Interviewer: The surface this binder covers combines strands, a helical face and nearby loops on a HicB family antitoxin, from a type II toxin-antitoxin system of Lactobacillaceae.

The target reads: MVYKYYGTLAHNTEDNVWEVSFENFPEAVTFGETPADAYEQGKDVLMLALDGRTDFPEPATLKEHIKVDSRHYDQAFQLPFEVSKSEIISSVRH

The starting minibinder, 84 residues long, reads: MKVYKKDFEDVVEEVIKEAKEKKRPDISYVLKEEGDRKIRLQINPPYVNVEIRNNDKVYIYNGKGRYRVRTLEELKEILRKLLQ

Co-folded model of the target and the binder:
């Protein structure tokens, strides 16, 4: 089974990193040094947010225009993140 | 700062226990090692993510801000504020 959610990548000009966030999972935030690194980090954090869930929200729709605070970000866009059930590593929730 | 897993776990358990006892019994979280050099704490509720990379870089993110943390004492102070 494959889960698909859109994640937002935004380039933070102050720290020179690519931040990743998911509308469907507010706790699923991370960053990477490049867009490719950010994508891999985003998959990890998405898999963690999905681990142990009994409910899977309907994916938010792709947004063609991402509004960002230009004082902190100079670019943002969305990418699809696909995670198979077999990639999800079980964790103990406390 | 060099951050060992046990020291991080001790700080997290202390702060979360304090928060649960005072005002936030609803706190729920996952603490996970991701490979050799990354530890991730994901709290929900409230929405707080803590990442340790390369055993020396600690970041806290709550969807509105990202904080680079330089000491375990700073980690405690920031987490206490975010878990209120």
């Amino acid at each position: 089974m494959v889960y698909k959610y859109y994640g937002t990548l935004a380039h933070n000009t102050e720290d020179n990193v690519w931040e990743v966030s998911f509308e469907n999972f507010p706790e699923a935030v991370t960053f990477g040094e490049t867009p490719a690194d950010a994508y891999e980090q985003g998959k990890d954090v998405l898999m963690l947010a999905l681990d142990g869930r009994t409910d899977f929200p309907e994916p938010a729709t792709l947004k063609e225009h991402i509004k960002v605070d230009s004082r902190h970000y100079d670019q943002a866009f969305q990418l699809p993140f696909e995670v198979s059930k077999s990639e999800i590593i079980s964790s103990v929730r406390h | 700062m060099k951050v060992y897993k046990k020291d991080f776990e001790d700080v997290v358990e202390e702060v979360i226990k304090e928060a649960k006892e005072k005002k936030r019994p609803d706190i729920s979280y996952v603490l996970k090692e991701e490979g050799d050099r990354k530890i991730r704490l994901q709290i929900n509720p409230p929405y707080v993510n803590v990442e340790i990379r390369n055993n020396d870089k600690v970041y806290i993110y709550n969807g509105k801000g990202r904080y680079r943390v330089r000491t375990l004492e700073e980690l405690k102070e920031i987490l206490r504020k975010l878990l209120q």

How do they meet?

Designer: The binder's strands lie across the target's Val29, Thr30 and Phe31 and its helical Gln41, Asp44, Val45 and Leu48. The first strand also holds the target's tail, Arg93 and His94. Every structure and verdict here comes from computation, with no affinity measured.

Interviewer: Tag the binder mutant p.Arg53Asn as better, worse or a tie.

Designer: Far worse, as predicted. The binder's Arg53 hydrogen-bonds to the target's Thr30 and Phe31 backbone, and rests against Phe31 and Gln41. The mutant has no reliable placement, probably because asparagine is too short to span those partners.

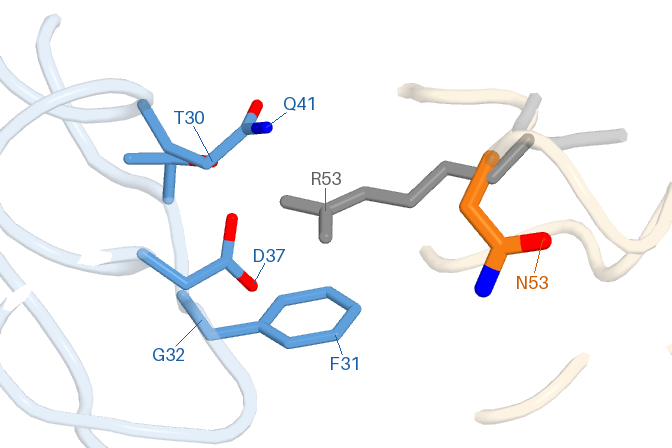
The p.Arg53Asn site, with the old side chain gray, the new one orange, and target residues including Thr30, Phe31 and Gln41 blue. These views use one predicted model apiece and draw its polar contacts as dashes; some don't hold up in repeat predictions, and the text doesn't count them.

Interviewer: Can you tell me how binding shifts, if at all, with p.Tyr4Phe?

Designer: It doesn't shift appreciably in the prediction. Neither ring in this binder loop keeps contact with the target. The binder's Arg40 gains a hydrogen bond to target Gln41, without evident benefit, so tyrosine stays.

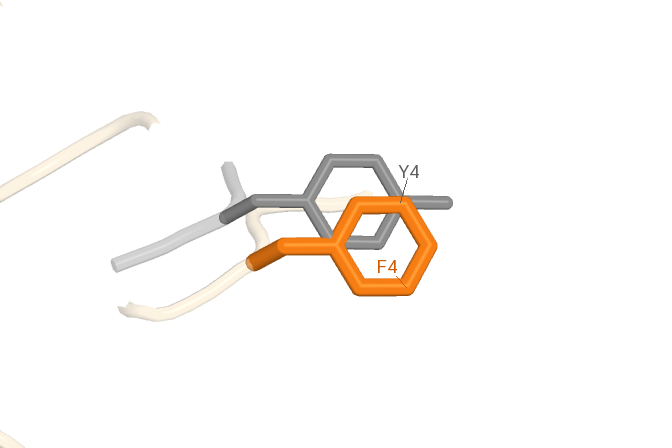
The p.Tyr4Phe site, with no target residue near enough to draw.

Interviewer: Describe the binding consequence of p.Tyr29Ala.

Designer: Decline, in the model. The binder's Tyr29 pairs backbone to backbone with target His94 and also leans against it. Alanine could still make that backbone bond, yet its docking is uncertain, which suggests that the ring helps secure the target's tail.

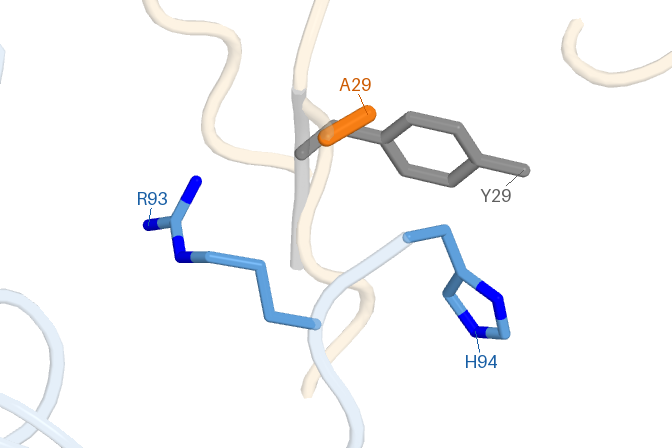
The p.Tyr29Ala site with target Arg93 and His94.

Interviewer: Is predicted binding better after p.Glu51Arg, or not?

Designer: It's predicted to be far worse. Glu51, on the binder's third strand, hydrogen-bonds to target Thr30, and the mutant finds no convincing fit. Arginine replaces an acceptor with a longer, positive donor, which may also repel the binder's nearby Arg53.

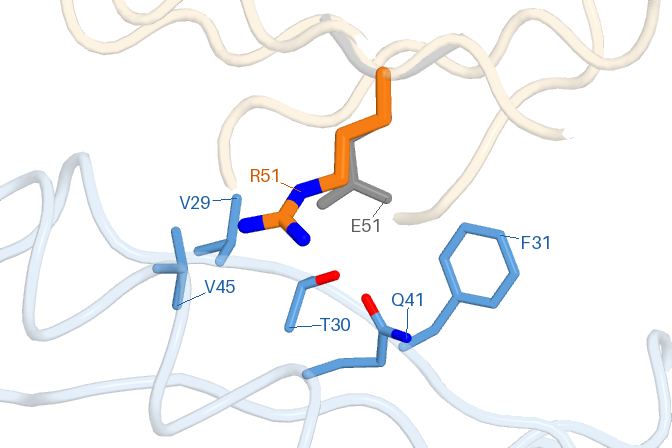
The p.Glu51Arg site with target Val29, Thr30 and Phe31.

Interviewer: Will the target be bound less tightly after p.Lys38Met/p.Asn49Ser?

Designer: Yes, much less tightly, by prediction. The binder's Lys38 makes a hydrogen bond to target Gln41 and a salt bridge to target Asp44, while its Asn49 touches target Val29. The double mutant's position is unresolved, and this result cannot divide the blame.

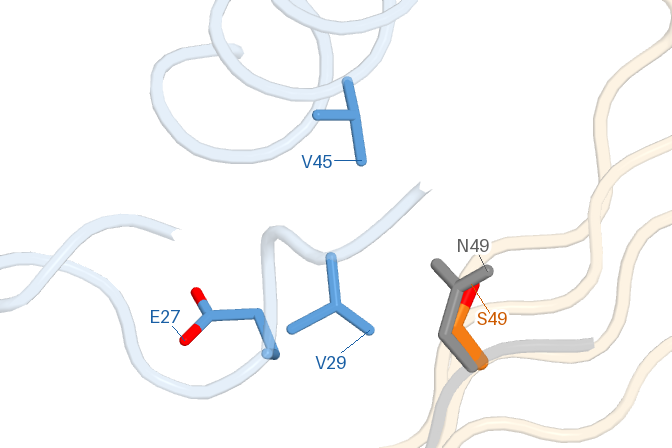
The p.Asn49Ser site with target Glu27, Val29 and Val45.

Interviewer: Is p.Val50Ile/p.Tyr61Phe expected to bind less well than the best design so far, still the original?

Designer: No, better binding is predicted, and both edits carry forward. The binder's Tyr61 touches target Val29, whereas Phe61 also reaches Thr30 and Phe31. Binder position 50 has no lasting target contact either way. Meanwhile, target Asp44 switches its salt bridge from the binder's Lys38 to Arg40. Dropping the hydroxyl may let the ring sit closer, or isoleucine may steady its strand, but neither edit is isolated.

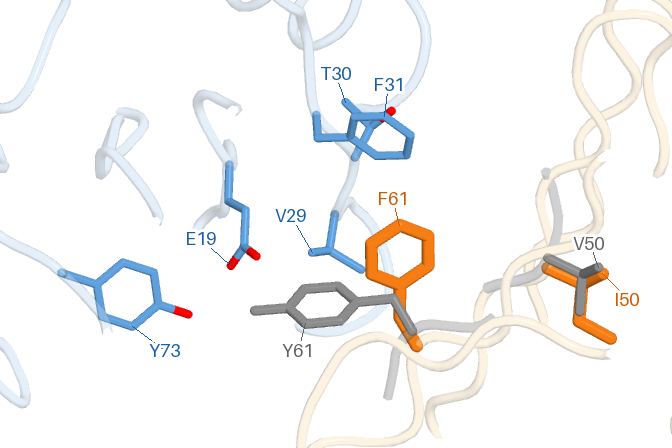
The p.Val50Ile/p.Tyr61Phe sites with target Val29, Thr30 and Phe31.

Interviewer: Better, worse or a tie for p.Asn49Gln?

Designer: Worse, by a large predicted margin. In the best design so far, the binder's Asn49 touches target Val29 and hydrogen-bonds to its backbone. Glutamine engages target Thr30 and Phe31 instead, and the binder shifts, its Tyr29 pairing with target Arg93 in place of His94. One extra methylene seems to push the interface out of register.

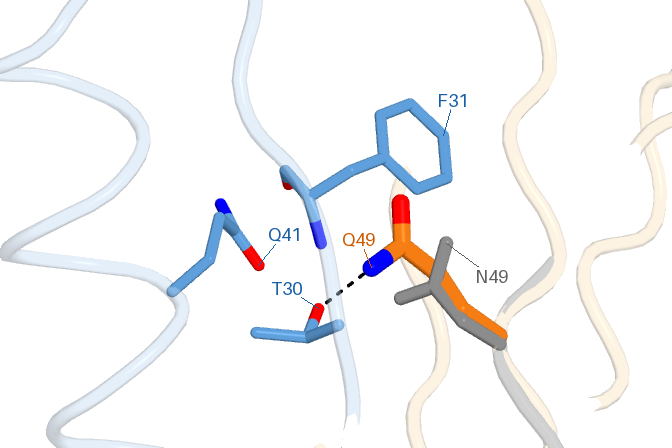
The p.Asn49Gln site with target Thr30, Phe31 and Gln41.

Interviewer: How does binding shift, if at all, with p.Lys38Met alone?

Designer: It shifts upward in the prediction, and the edit is kept. Lysine's hydrogen bond to target Gln41 gives way to a glancing touch from methionine, so the contacts don't explain the gain. This points toward the binder's Ser49 as the earlier pair's problem, although the background has since changed.

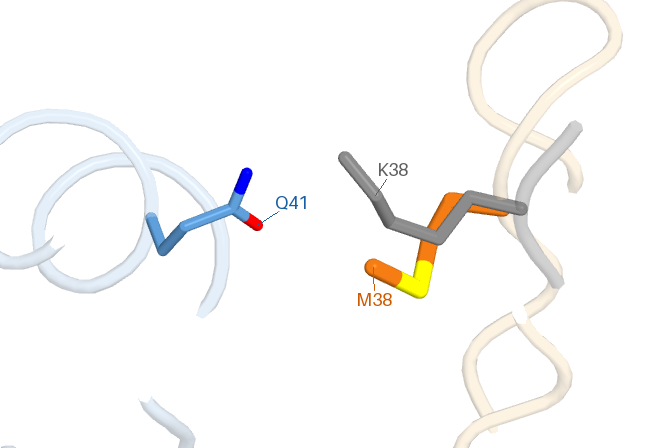
The p.Lys38Met site with target Gln41.

Interviewer: What is the binding consequence of p.Tyr4Phe on this background?

Designer: None, as modelled. This binder loop position again lacks any steady hold on the target, with or without the hydroxyl. The edit is left behind.

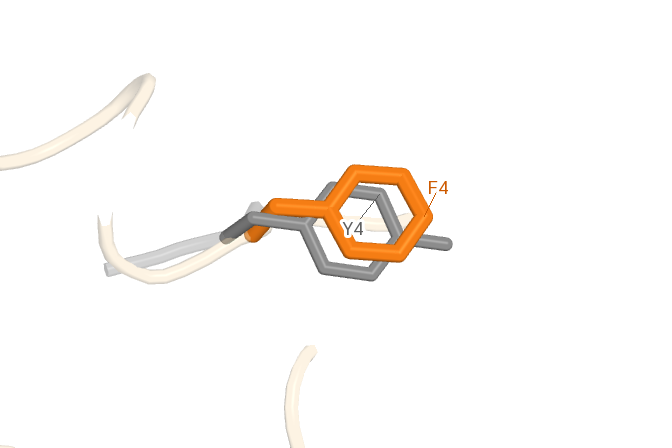
The p.Tyr4Phe site, with no target residue within drawing distance.

Interviewer: Is modelled binding better after p.Asn49Lys, or not?

Designer: No, it's computed to be much worse. No dependable arrangement emerges once lysine replaces the small amide that bonds to the backbone of target Val29. A long, charged side chain probably fits poorly there.

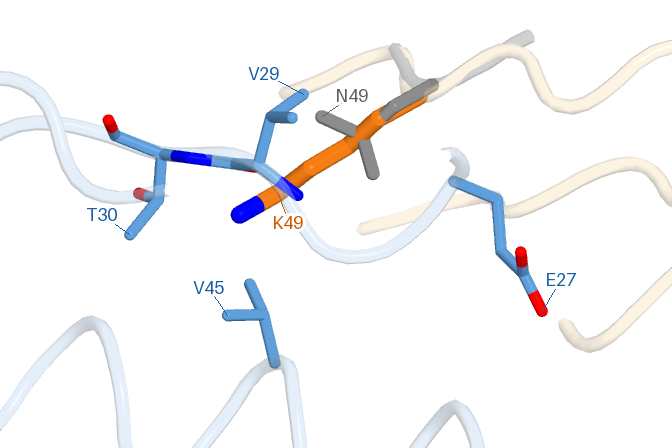
The p.Asn49Lys site with target Glu27, Val29 and Thr30.

Interviewer: Will the target be held less tightly after p.Arg40His/p.Tyr47Met?

Designer: Yes, far less tightly, the model suggests. The binder's Arg40 hydrogen-bonds to target Thr30 and Gln41 and lies along Val45 and Leu48, while its Tyr47 covers target Pro26 and Glu27. The mutant cannot be placed with confidence. Losing arginine's reach, tyrosine's broad ring or both could be responsible.

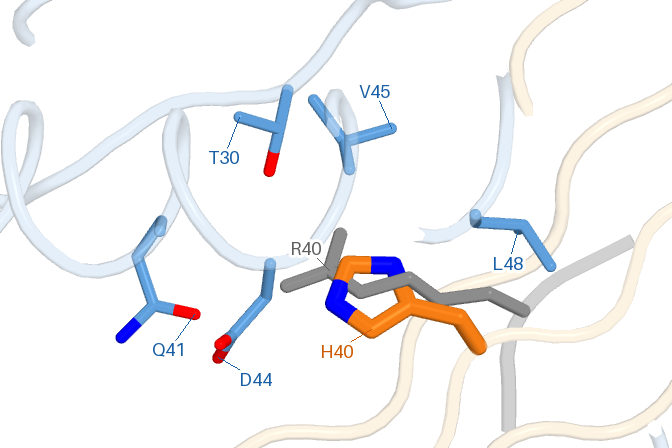
The p.Arg40His site with target Thr30, Gln41, Val45 and Leu48.

Interviewer: Would you expect p.Tyr29Leu/p.Asn49Trp to bind less well than the best design so far?

Designer: Yes, its predicted binding is much weaker. The original residues hold target His94 and Val29 respectively, and the mutant's docking is unclear. Tryptophan may crowd a site suited to asparagine, but losing the tyrosine ring could also contribute.

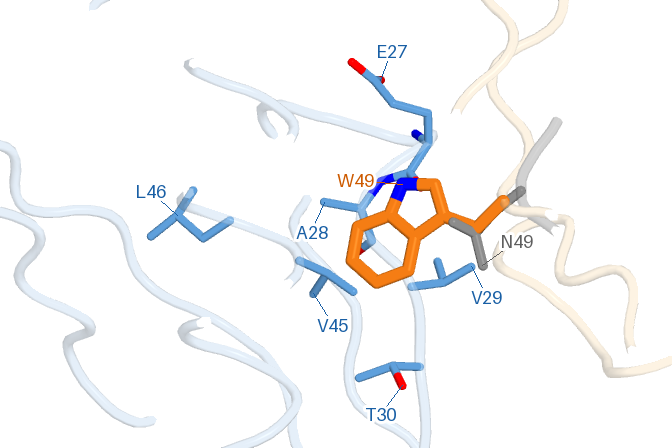
The p.Asn49Trp site with target Glu27, Val29 and Val45.

Interviewer: Which tag does p.Glu51Arg get now: better, worse or tie?

Designer: Far worse again, in the prediction. The binder's Glu51 now both bonds to and rests against target Thr30, and arginine yields no trustworthy complex. The gains elsewhere apparently cannot offset this longer, oppositely charged side chain.

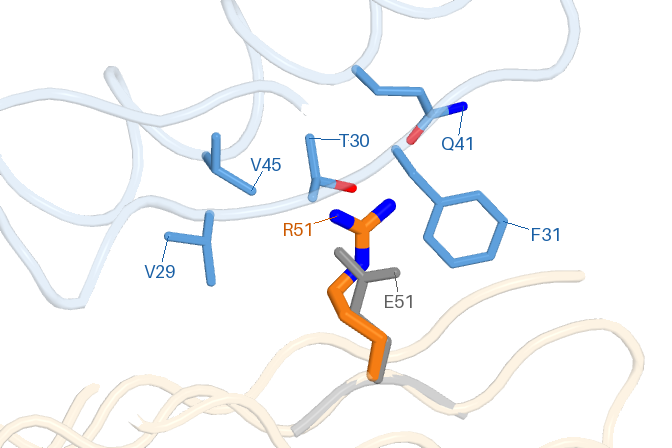
The p.Glu51Arg site with target Thr30, Gln41 and Val45.

Interviewer: Can you say how binding moves, if at all, with p.Arg40Glu/p.Tyr47Lys?

Designer: Predicted binding moves sharply downward. The arginine linking target Thr30 to the helix and the ring over target Pro26 and Glu27 are both replaced, leaving no settled fit. Glutamate might be repelled by target Asp44, though the two edits' effects cannot be separated.

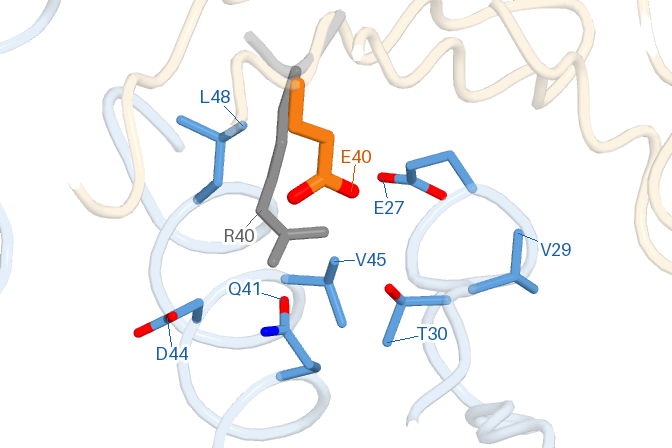
The p.Arg40Glu site with target Thr30, Gln41 and Asp44.

Interviewer: Give me a verdict on what p.Gln42Phe does to binding.

Designer: Decline, as computed. The binder's Gln42 touches target Glu27, Leu48 and Ala49 and hydrogen-bonds to the backbones of target Val45 and Ala49. Phenylalanine keeps only Leu48, which the binder's Val30 and Lys32 stop touching. The bulky ring may be wedging those neighbours away from the helix.

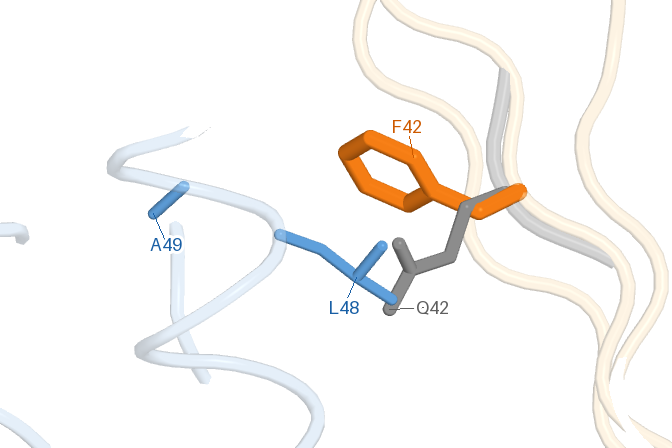
The p.Gln42Phe site with target Leu48 and Ala49.

Interviewer: Is predicted binding better after p.Arg53Lys, or not?

Designer: It's far worse in the model. Lysine still lies against target Phe31 and bonds to its backbone, but loses arginine's hydrogen bond to target Thr30. Positive charge alone seems insufficient here, where arginine's branched tip can serve both partners.

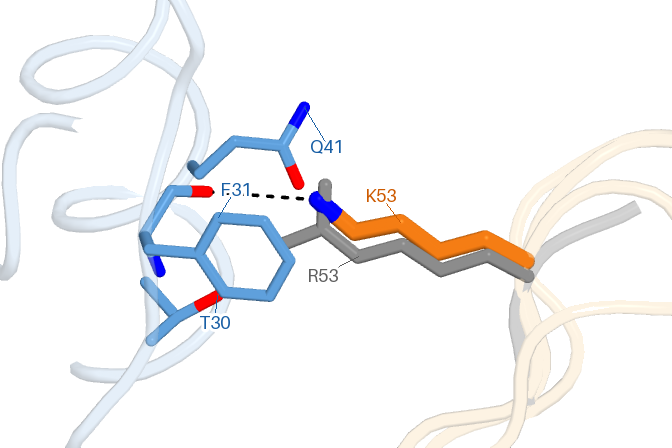
The p.Arg53Lys site with target Thr30, Phe31 and Gln41.

Interviewer: Will the target be bound less tightly after p.Gln42Asn?

Designer: No, more tightly by prediction, so the edit stays. Like phenylalanine, asparagine touches only target Leu48, so glutamine's hydrogen bonds appear dispensable. The binder's Lys32 trades target Leu48 for a salt bridge with target Asp44, and its Tyr47 gains target Ala49, although its Arg40 lets go of target Thr30 and Val45. A smaller side chain may let the surfaces settle together differently.

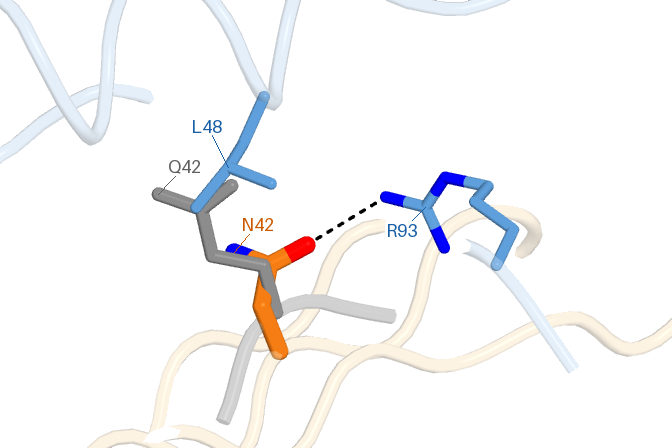
The p.Gln42Asn site with target Leu48 and Arg93.

Interviewer: Is p.Arg66Asn predicted to bind less well than the best design so far?

Designer: No, comparable binding is expected, and arginine stays. The binder's Arg66 forms salt bridges with target Asp15 and Glu19 and touches Phe31, while asparagine only grazes target Val29. Those loop salt bridges may add little because water competes for the charges.

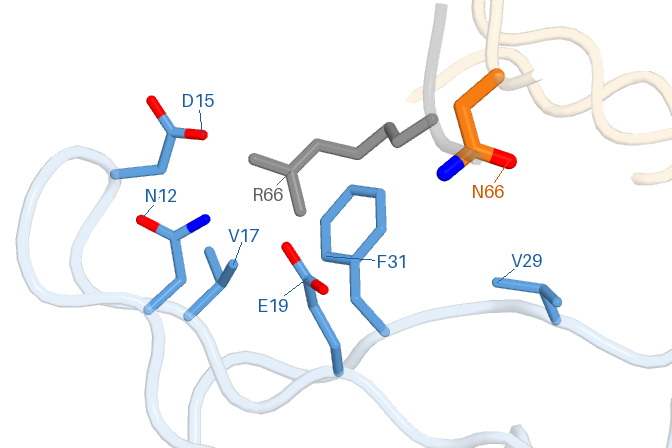
The p.Arg66Asn site with target Asp15, Glu19, Val29 and Phe31.

Interviewer: Which design comes out best overall?

Designer: The one carrying p.Lys38Met/p.Gln42Asn/p.Val50Ile/p.Tyr61Phe. It is predicted to bind far better than the start, with a confidently modelled interface.

Its sequence is: MKVYKKDFEDVVEEVIKEAKEKKRPDISYVLKEEGDRMIRLNINPPYVNIEIRNNDKVYIFNGKGRYRVRTLEELKEILRKLLQ

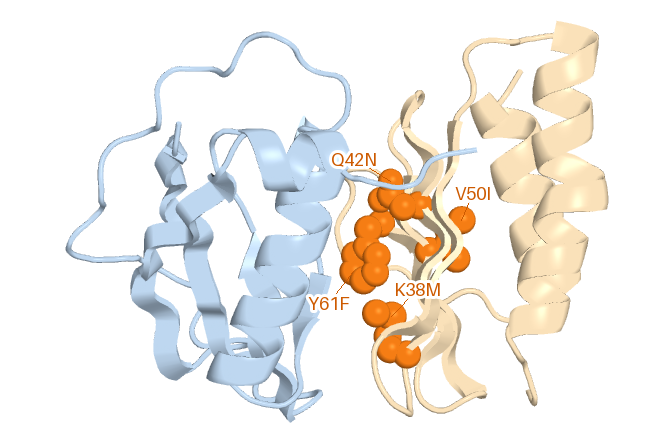
The final complex, with the target pale blue, the binder pale orange and side chains that differ from the start as orange spheres.

Interviewer: What does this target want from a binder?

Designer: The predictions favor precise hydrogen bonding around target Thr30 and Phe31, supplied by the binder's Glu51 and Arg53, with its Tyr59 and Phe61 rings alongside. They favor the binder's Tyr29 against the target's tail. Near the helix, they favor a compact binder Asn42 by target Leu48, methionine over lysine at binder position 38, and keeping the binder's Arg40 and Tyr47. Those last two are only tested together, as are Ile50 and Phe61.

The predictions also favor keeping the binder's Asn49, even though it has no steady target contact in the final model, since every mutant replacing it fares far worse. Binder positions 4 and 66 tolerate the edits tried. The binder changes to avoid are arginine at 51, a bulky ring at 42, alanine at 29 and a shorter side chain at 53, even one that keeps the charge.